Student: A lone strand phenylalanine sits among helical residues at this site on an addiction module toxin of the RelE/StbE family, from the Rhizobium/Agrobacterium group.

The target is: MNVKFSPQANADLIAIHAYISDRDELAADRILSRLRQATETLGHYPMLGRPGSVADTREFPVHGLPYTIIYRMVSTAQLDIVTVLHQRMLYPPSED

The starting nanobody, numbered sequentially, is: EVQLVESGGGLVQPGGSLRLSCAASGRTENIVGMAWYRQAPGKGRELVAGITRLGSTNYADSVKGRFTISRDNAKNTLYLQMNSLRPEDTAVYYCVAKVIVLDGDSSSLDFISRYWGQGTLVTVSS

Here is the predicted structure of the unmutated complex.
Amino acid sequence: MNVKFSPQANADLIAIHAYISDRDELAADRILSRLRQATETLGHYPMLGRPGSVADTREFPVHGLPYTIIYRMVSTAQLDIVTVLHQRMLYPPSED
Amino acid sequence: EVQLVESGGGLVQPGGSLRLSCAASGRTENIVGMAWYRQAPGKGRELVAGITRLGSTNYADSVKGRFTISRDNAKNTLYLQMNSLRPEDTAVYYCVAKVIVLDGDSSSLDFISRYWGQGTLVTVSS
């Protein structure tokens, strides 16, 4: 499947890199590489994630990282990455 | 597609100062770090100073205490303040941006590309 990133997923990846790179730039680069590999795997095996709490989404916890990829299959040929969440964040965001 | 344009290079006497600028344009919202590299005649490129998106800085040992990297986010401009210049600081100075690219080709193992400016010459001589 063709993998596309939402504006939110783009912002999430930038924020993840920025947070880690302030402490360790090489680790930040490595974590983005791991996240890319996970999204690429989902493009080949879109059913690896579990059904999400939001309709039409699936959730894929990335092995060995505190991140979960939230995605949806838009068509038989396209998979959209909706957001990348730290494992302790709620999805969808809860009320205040 | 980030474009970088350096300026501020020139001829300066030992002990003098220069301020380099690097104006960034294009998809600047995806920049996650910036740096200055330099290349002296007959040598490879070396890191001079870097700054992360959140503002942490690092410096080569040879320039610590003399050079200061900074960034103006409103102008998308990176600076290098160079003080107490020495003849061995003579080099072409390059601005580099590290950018997250999500729709790049799959030959990249991560989402990160580096964009380089054209360089600006700094000559420190009597």

Tutor: All structures and outcomes here are computational estimates, with nothing measured. Swapped residues are the binder's, and what they touch is the target's. Each mutant is compared with the current lead, initially this nanobody.

Student: In CDR3, Leu102 rests against Phe5, Asn10 and Leu13, and Asp110 against Ser33. Does L102D/D110N make a weaker binder?

Tutor: Yes, a far weaker one is predicted. Asp102 has no lasting contact, and Asn110 only grazes Arg36. Carboxylate probably suits leucine's oily patch poorly, though neither swap is isolated.

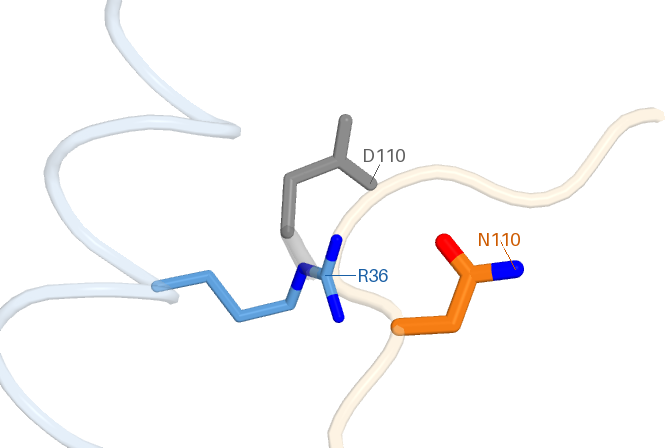
D110N near Arg36, with the old side chain overlaid in gray, the new in orange and the target in blue. Only one of the repeated predictions is pictured each time, with dashes for its possible hydrogen bonds; a bond that most other predictions lack is treated as absent in the text.

Student: CDR2's Thr52 meets Glu25, and Leu54 meets Ala18 and Asp22; Asp105 grazes Arg36, and Asp110 meets Ser33. What happens to affinity with T52N/L54R/D105Q/D110Y?

Tutor: Predicted affinity falls steeply. Asn52 hydrogen-bonds to Asp22, Arg54 salt-bridges it, and Tyr110 reaches Phe5 and Arg36. Packing lost by binder Asn30 and Ile112 may outweigh those gains.

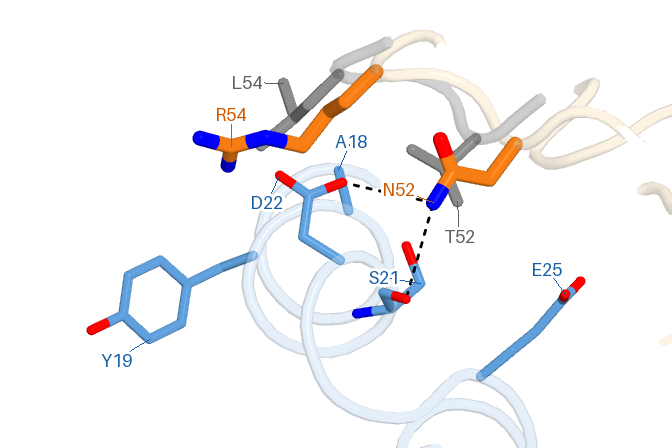
L54R and T52N near target Ala18, Asp22 and Glu25.

Student: CDR1's Val32 leans on His17, and Ser106's backbone bonds to Arg36. Does V32Y/S106D help or harm?

Tutor: It greatly harms modelled binding, leaving no reliable pose. Tyrosine may be too bulky beside His17, but either swap could be responsible.

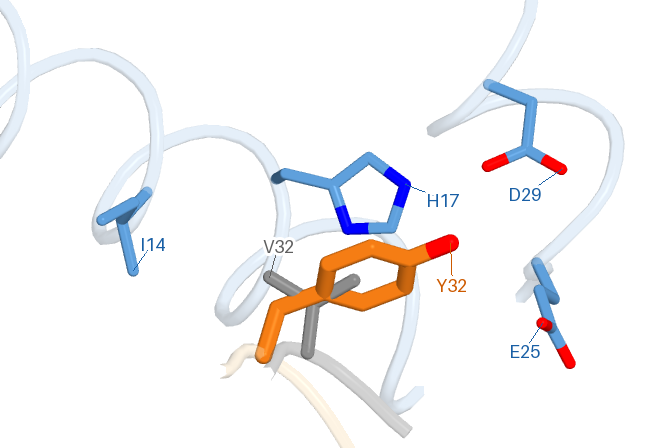
V32Y near target Ile14 and His17.

Student: Binder Glu29 grazes Ile14, while Phe111 nestles among Phe5, Leu13, Leu32, Leu35 and Arg36. Does E29K/F111M weaken the interaction?

Tutor: Yes, the predicted interaction weakens. Lys29 remains peripheral, and Met111 misses Leu35. A flexible chain probably fills this hydrophobic pocket less well than a ring.

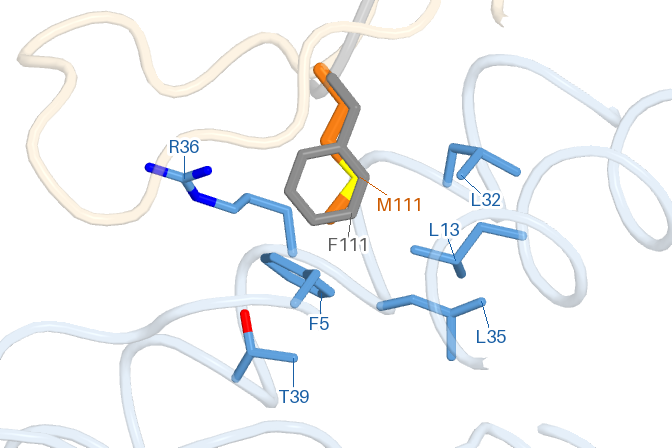
F111M among target Phe5, Leu13, Leu32 and Leu35.

Student: Asn30 hydrogen-bonds to Asn10, Leu54 covers Ala18 and Asp22, Leu109's backbone bonds to Ser33, and Phe111 occupies the pocket. What impact has N30S/L54M/L109I/F111I?

Tutor: Strongly negative, by prediction. No dependable pose emerges, so losing the ring is just one suspect.

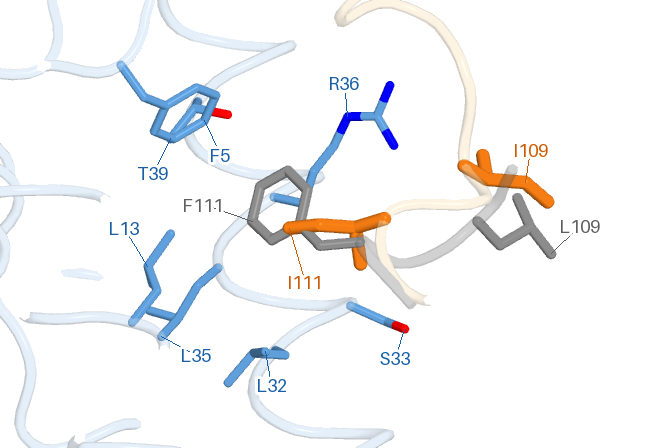
F111I and L109I near target Phe5, Leu32 and Ser33.

Student: L54I/S56G/S106D/I112V changes Leu54 and Ser106 again, plus Ser56, which hydrogen-bonds to Asp22, and Ile112, which touches Asp29 and Leu32. Does it hold on as well?

Tutor: No, it is expected to hold far less well. Its placement is too uncertain for contacts to explain why.

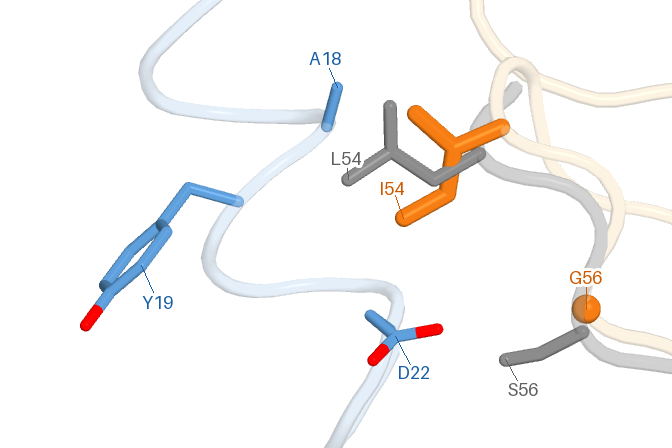
L54I and S56G near target Ala18, Tyr19 and Asp22.

Student: Asn30 touches Asn10 and Ile14, and CDR3's Lys98 salt-bridges Glu25 and Asp29. I wonder whether N30G/K98S makes a weaker binder.

Tutor: Much weaker, computationally, with no settled pose. Serine cannot replace lysine's charge, and glycine has no side chain, so both losses plausibly matter.

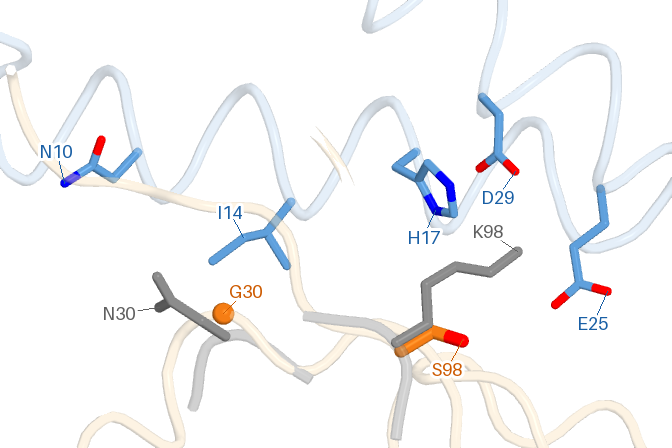
K98S and N30G near target Asn10, Glu25 and Asp29.

Student: Val32 meets His17, Arg53 lies along Ile14 and Ala18, Asp105 grazes Arg36, and Ser108 has no steady partner. What does V32T/R53P/D105P/S108N do to affinity?

Tutor: Computed affinity falls. Thr32 gains a hydrogen bond to His17, but Pro53 loses Ile14 and binder Phe111 loses Leu13. Reduced hydrophobic cover there may be the cost.

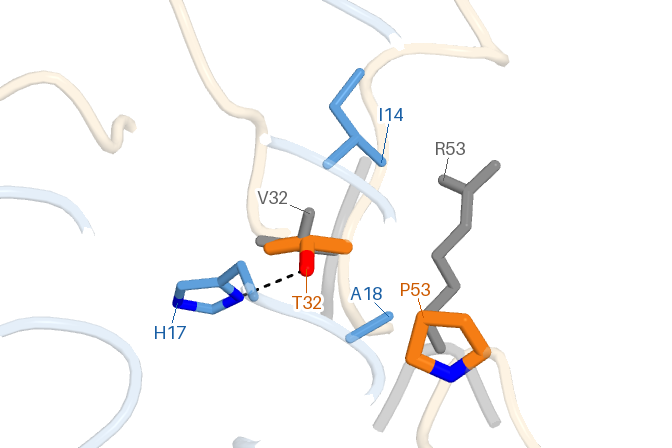
V32T and R53P near target Ile14, His17 and Ala18.

Student: Phe111 sits in the pocket, with Ile112 against Asp29 and Leu32. Tell me plainly whether F111W/I112L helps or harms.

Tutor: It helps predicted binding and becomes the current lead. Trp111 keeps every pocket contact and adds Thr39, while Leu112 retains isoleucine's partners. The larger ring plausibly fills more space, although the swaps share credit. Binder Arg114 loses its salt bridge to Asp29.

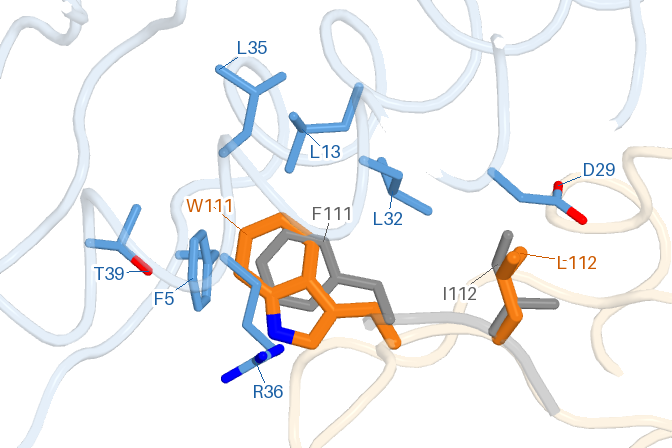
F111W and I112L near target Phe5, Leu32 and Thr39.

Student: Ile100 now touches Ile14, His17 and Leu32, and Leu109's backbone bonds to Arg36. Does I100V/L109F weaken the interaction?

Tutor: Yes, as modelled. Val100 keeps only Ile14, and Phe109 merely brushes Ser33 and Arg36. Valine seems too short to span this surface.

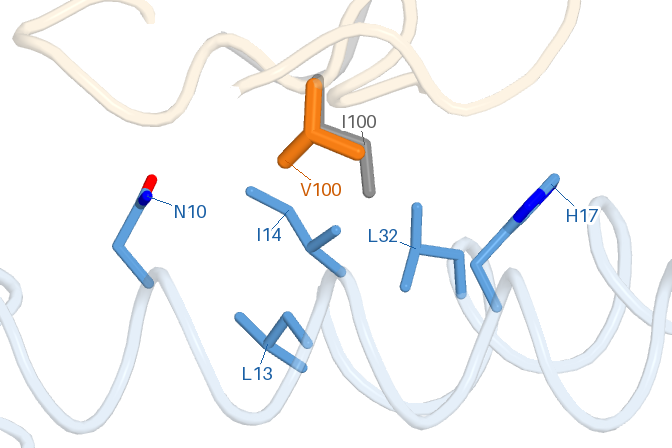
I100V near target Ile14, His17 and Leu32.

Student: Thr52 skims Ser21, Asp22 and Glu25, and Trp111 fills the pocket. How would you describe the impact of T52Q/W111R?

Tutor: Very negative, the prediction suggests. Gln52 hydrogen-bonds to Glu25, but the pose shifts and Arg111 contacts only Arg36. Like charges and a vacated pocket are the likely trouble.

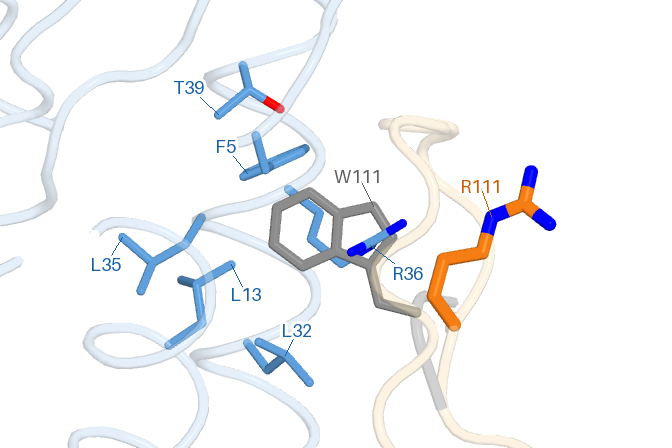
W111R near target Phe5, Leu32 and Arg36.

Student: Val32 touches His17, and Arg53 touches Ile14 and Ala18. Does V32I/R53W hold on as well as before?

Tutor: No, its predicted grip is far poorer, without a trustworthy pose. Extra bulk might crowd this helix.

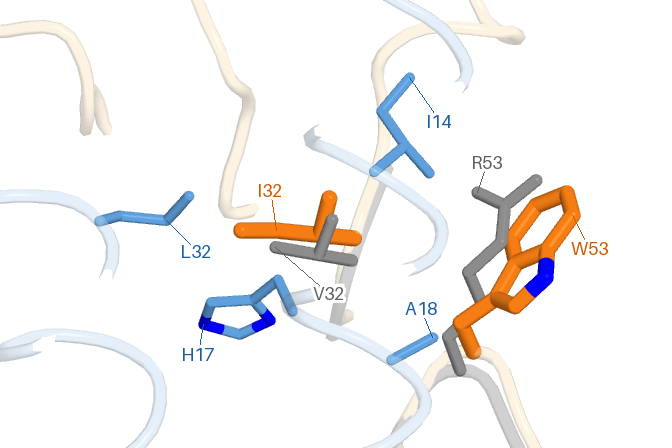
V32I and R53W near target Ile14, His17 and Ala18.

Student: Trp111 spans the pocket from Phe5 to Thr39, while Ser113 has no regular contact. Is W111L/S113D a weaker binder?

Tutor: Yes, far weaker in the prediction. Leu111 reaches only Leu32 and Arg36, and Asp113 finds no partner. Hydrophobicity without sufficient size appears inadequate here.

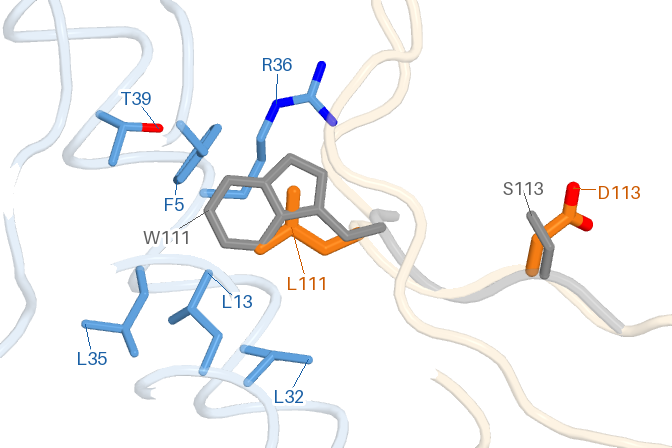
W111L and S113D with target Phe5, Leu32 and Arg36.

Student: Ile100 covers Ile14, His17 and Leu32, beside Trp111's pocket. What happens to affinity with I100L/W111D?

Tutor: Expected affinity drops sharply. Leu100 trades His17 for Leu13. Asp111 salt-bridges Arg36, which apparently cannot repay the ring's lost packing.

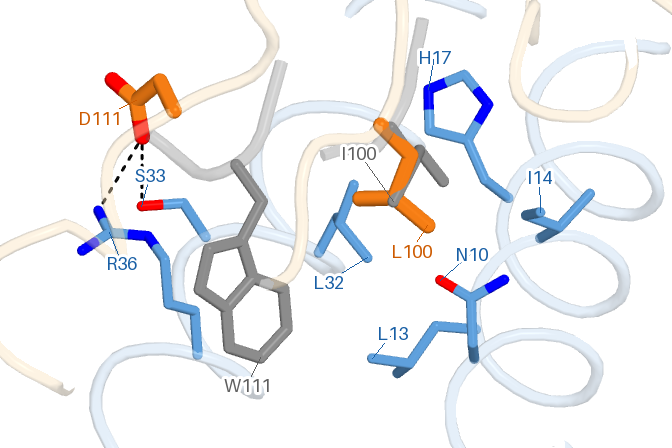
W111D and I100L near target Leu13, Leu32 and Arg36.

Student: Thr52 only skims Ser21, Asp22 and Glu25, and Ser106 now brushes Glu40. Does T52Q/S106G help or harm?

Tutor: It helps, by prediction, and becomes the current lead. Gln52 hydrogen-bonds to Ser21 and Glu25, while Gly106 makes no lasting contact. Glutamine's longer reach probably suits this polar patch, a benefit Arg111 may have masked earlier, though Gly106 could contribute.

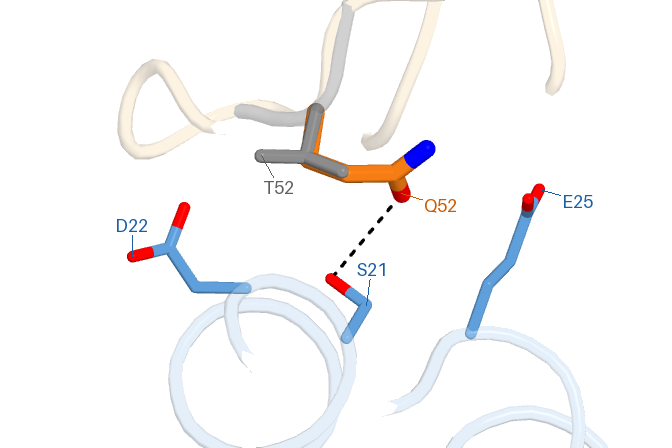
T52Q near target Ser21, Asp22 and Glu25.

Student: Binder Glu29 grazes Ile14, Ser107 lacks a partner, Leu109 has had a backbone bond to Arg36, and Arg114 brushes target Asp29. Does E29D/S107V/L109V/R114Y weaken the interaction?

Tutor: No, the modelled interaction tightens, making this the current lead. None of the new side chains makes firm contact, but binder Asp110 now hydrogen-bonds to Ser33 and salt-bridges Arg36. The benefit may be indirect, through a resettled CDR3.

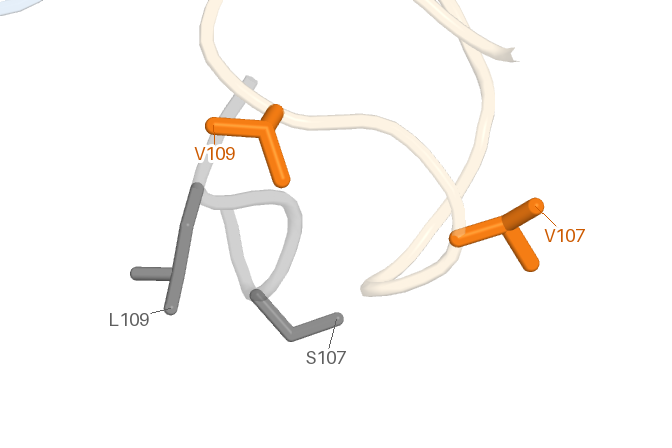
L109V and S107V, with the old binder overlaid and no target residue close enough to draw.

Student: Which design comes out best overall?

Tutor: That one, carrying E29D/T52Q/S106G/S107V/L109V/F111W/I112L/R114Y. It is predicted to bind far better than the start, with a confidently modelled interface.

Its sequence is: EVQLVESGGGLVQPGGSLRLSCAASGRTDNIVGMAWYRQAPGKGRELVAGIQRLGSTNYADSVKGRFTISRDNAKNTLYLQMNSLRPEDTAVYYCVAKVIVLDGDGVSVDWLSYYWGQGTLVTVSS

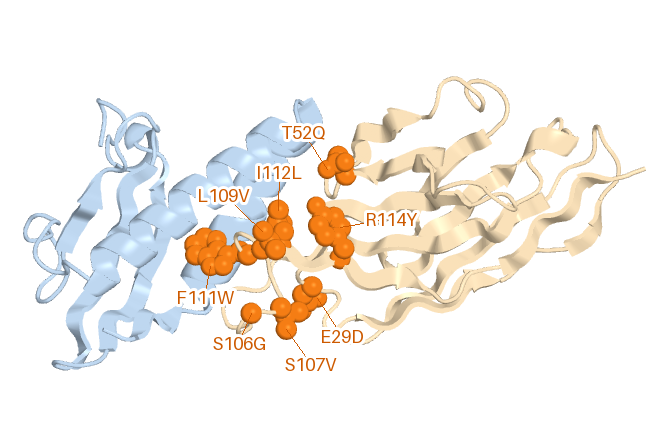
The final complex, with the target pale blue, the binder pale orange and changed side chains as orange spheres.

Student: So what does this target want from a binder?

Tutor: The predictions favor a large aromatic at binder position 111, ideally tryptophan, against target Phe5, Leu13, Leu32, Leu35, Arg36 and Thr39. Around it they favor aliphatic cover from binder Ile100, Leu102 and Leu112. Along the helix bearing target Ile14 and His17, they favor keeping the binder's compact Val32, with Arg53 and Leu54.

The favored polar pairs are binder Asn30 with Asn10, Gln52 with Ser21 and Glu25, Ser56 with Asp22, Lys98 with Glu25 and Asp29, and Asp110 with Ser33 and Arg36.

They disfavor smaller or charged residues at 111. More tentatively, since every mutant combines swaps, they argue against charge at 102, shortening 100, bulk at 32 and losing the positive charge at 98. A new salt bridge appears to be a poor trade for hydrophobic packing on this target.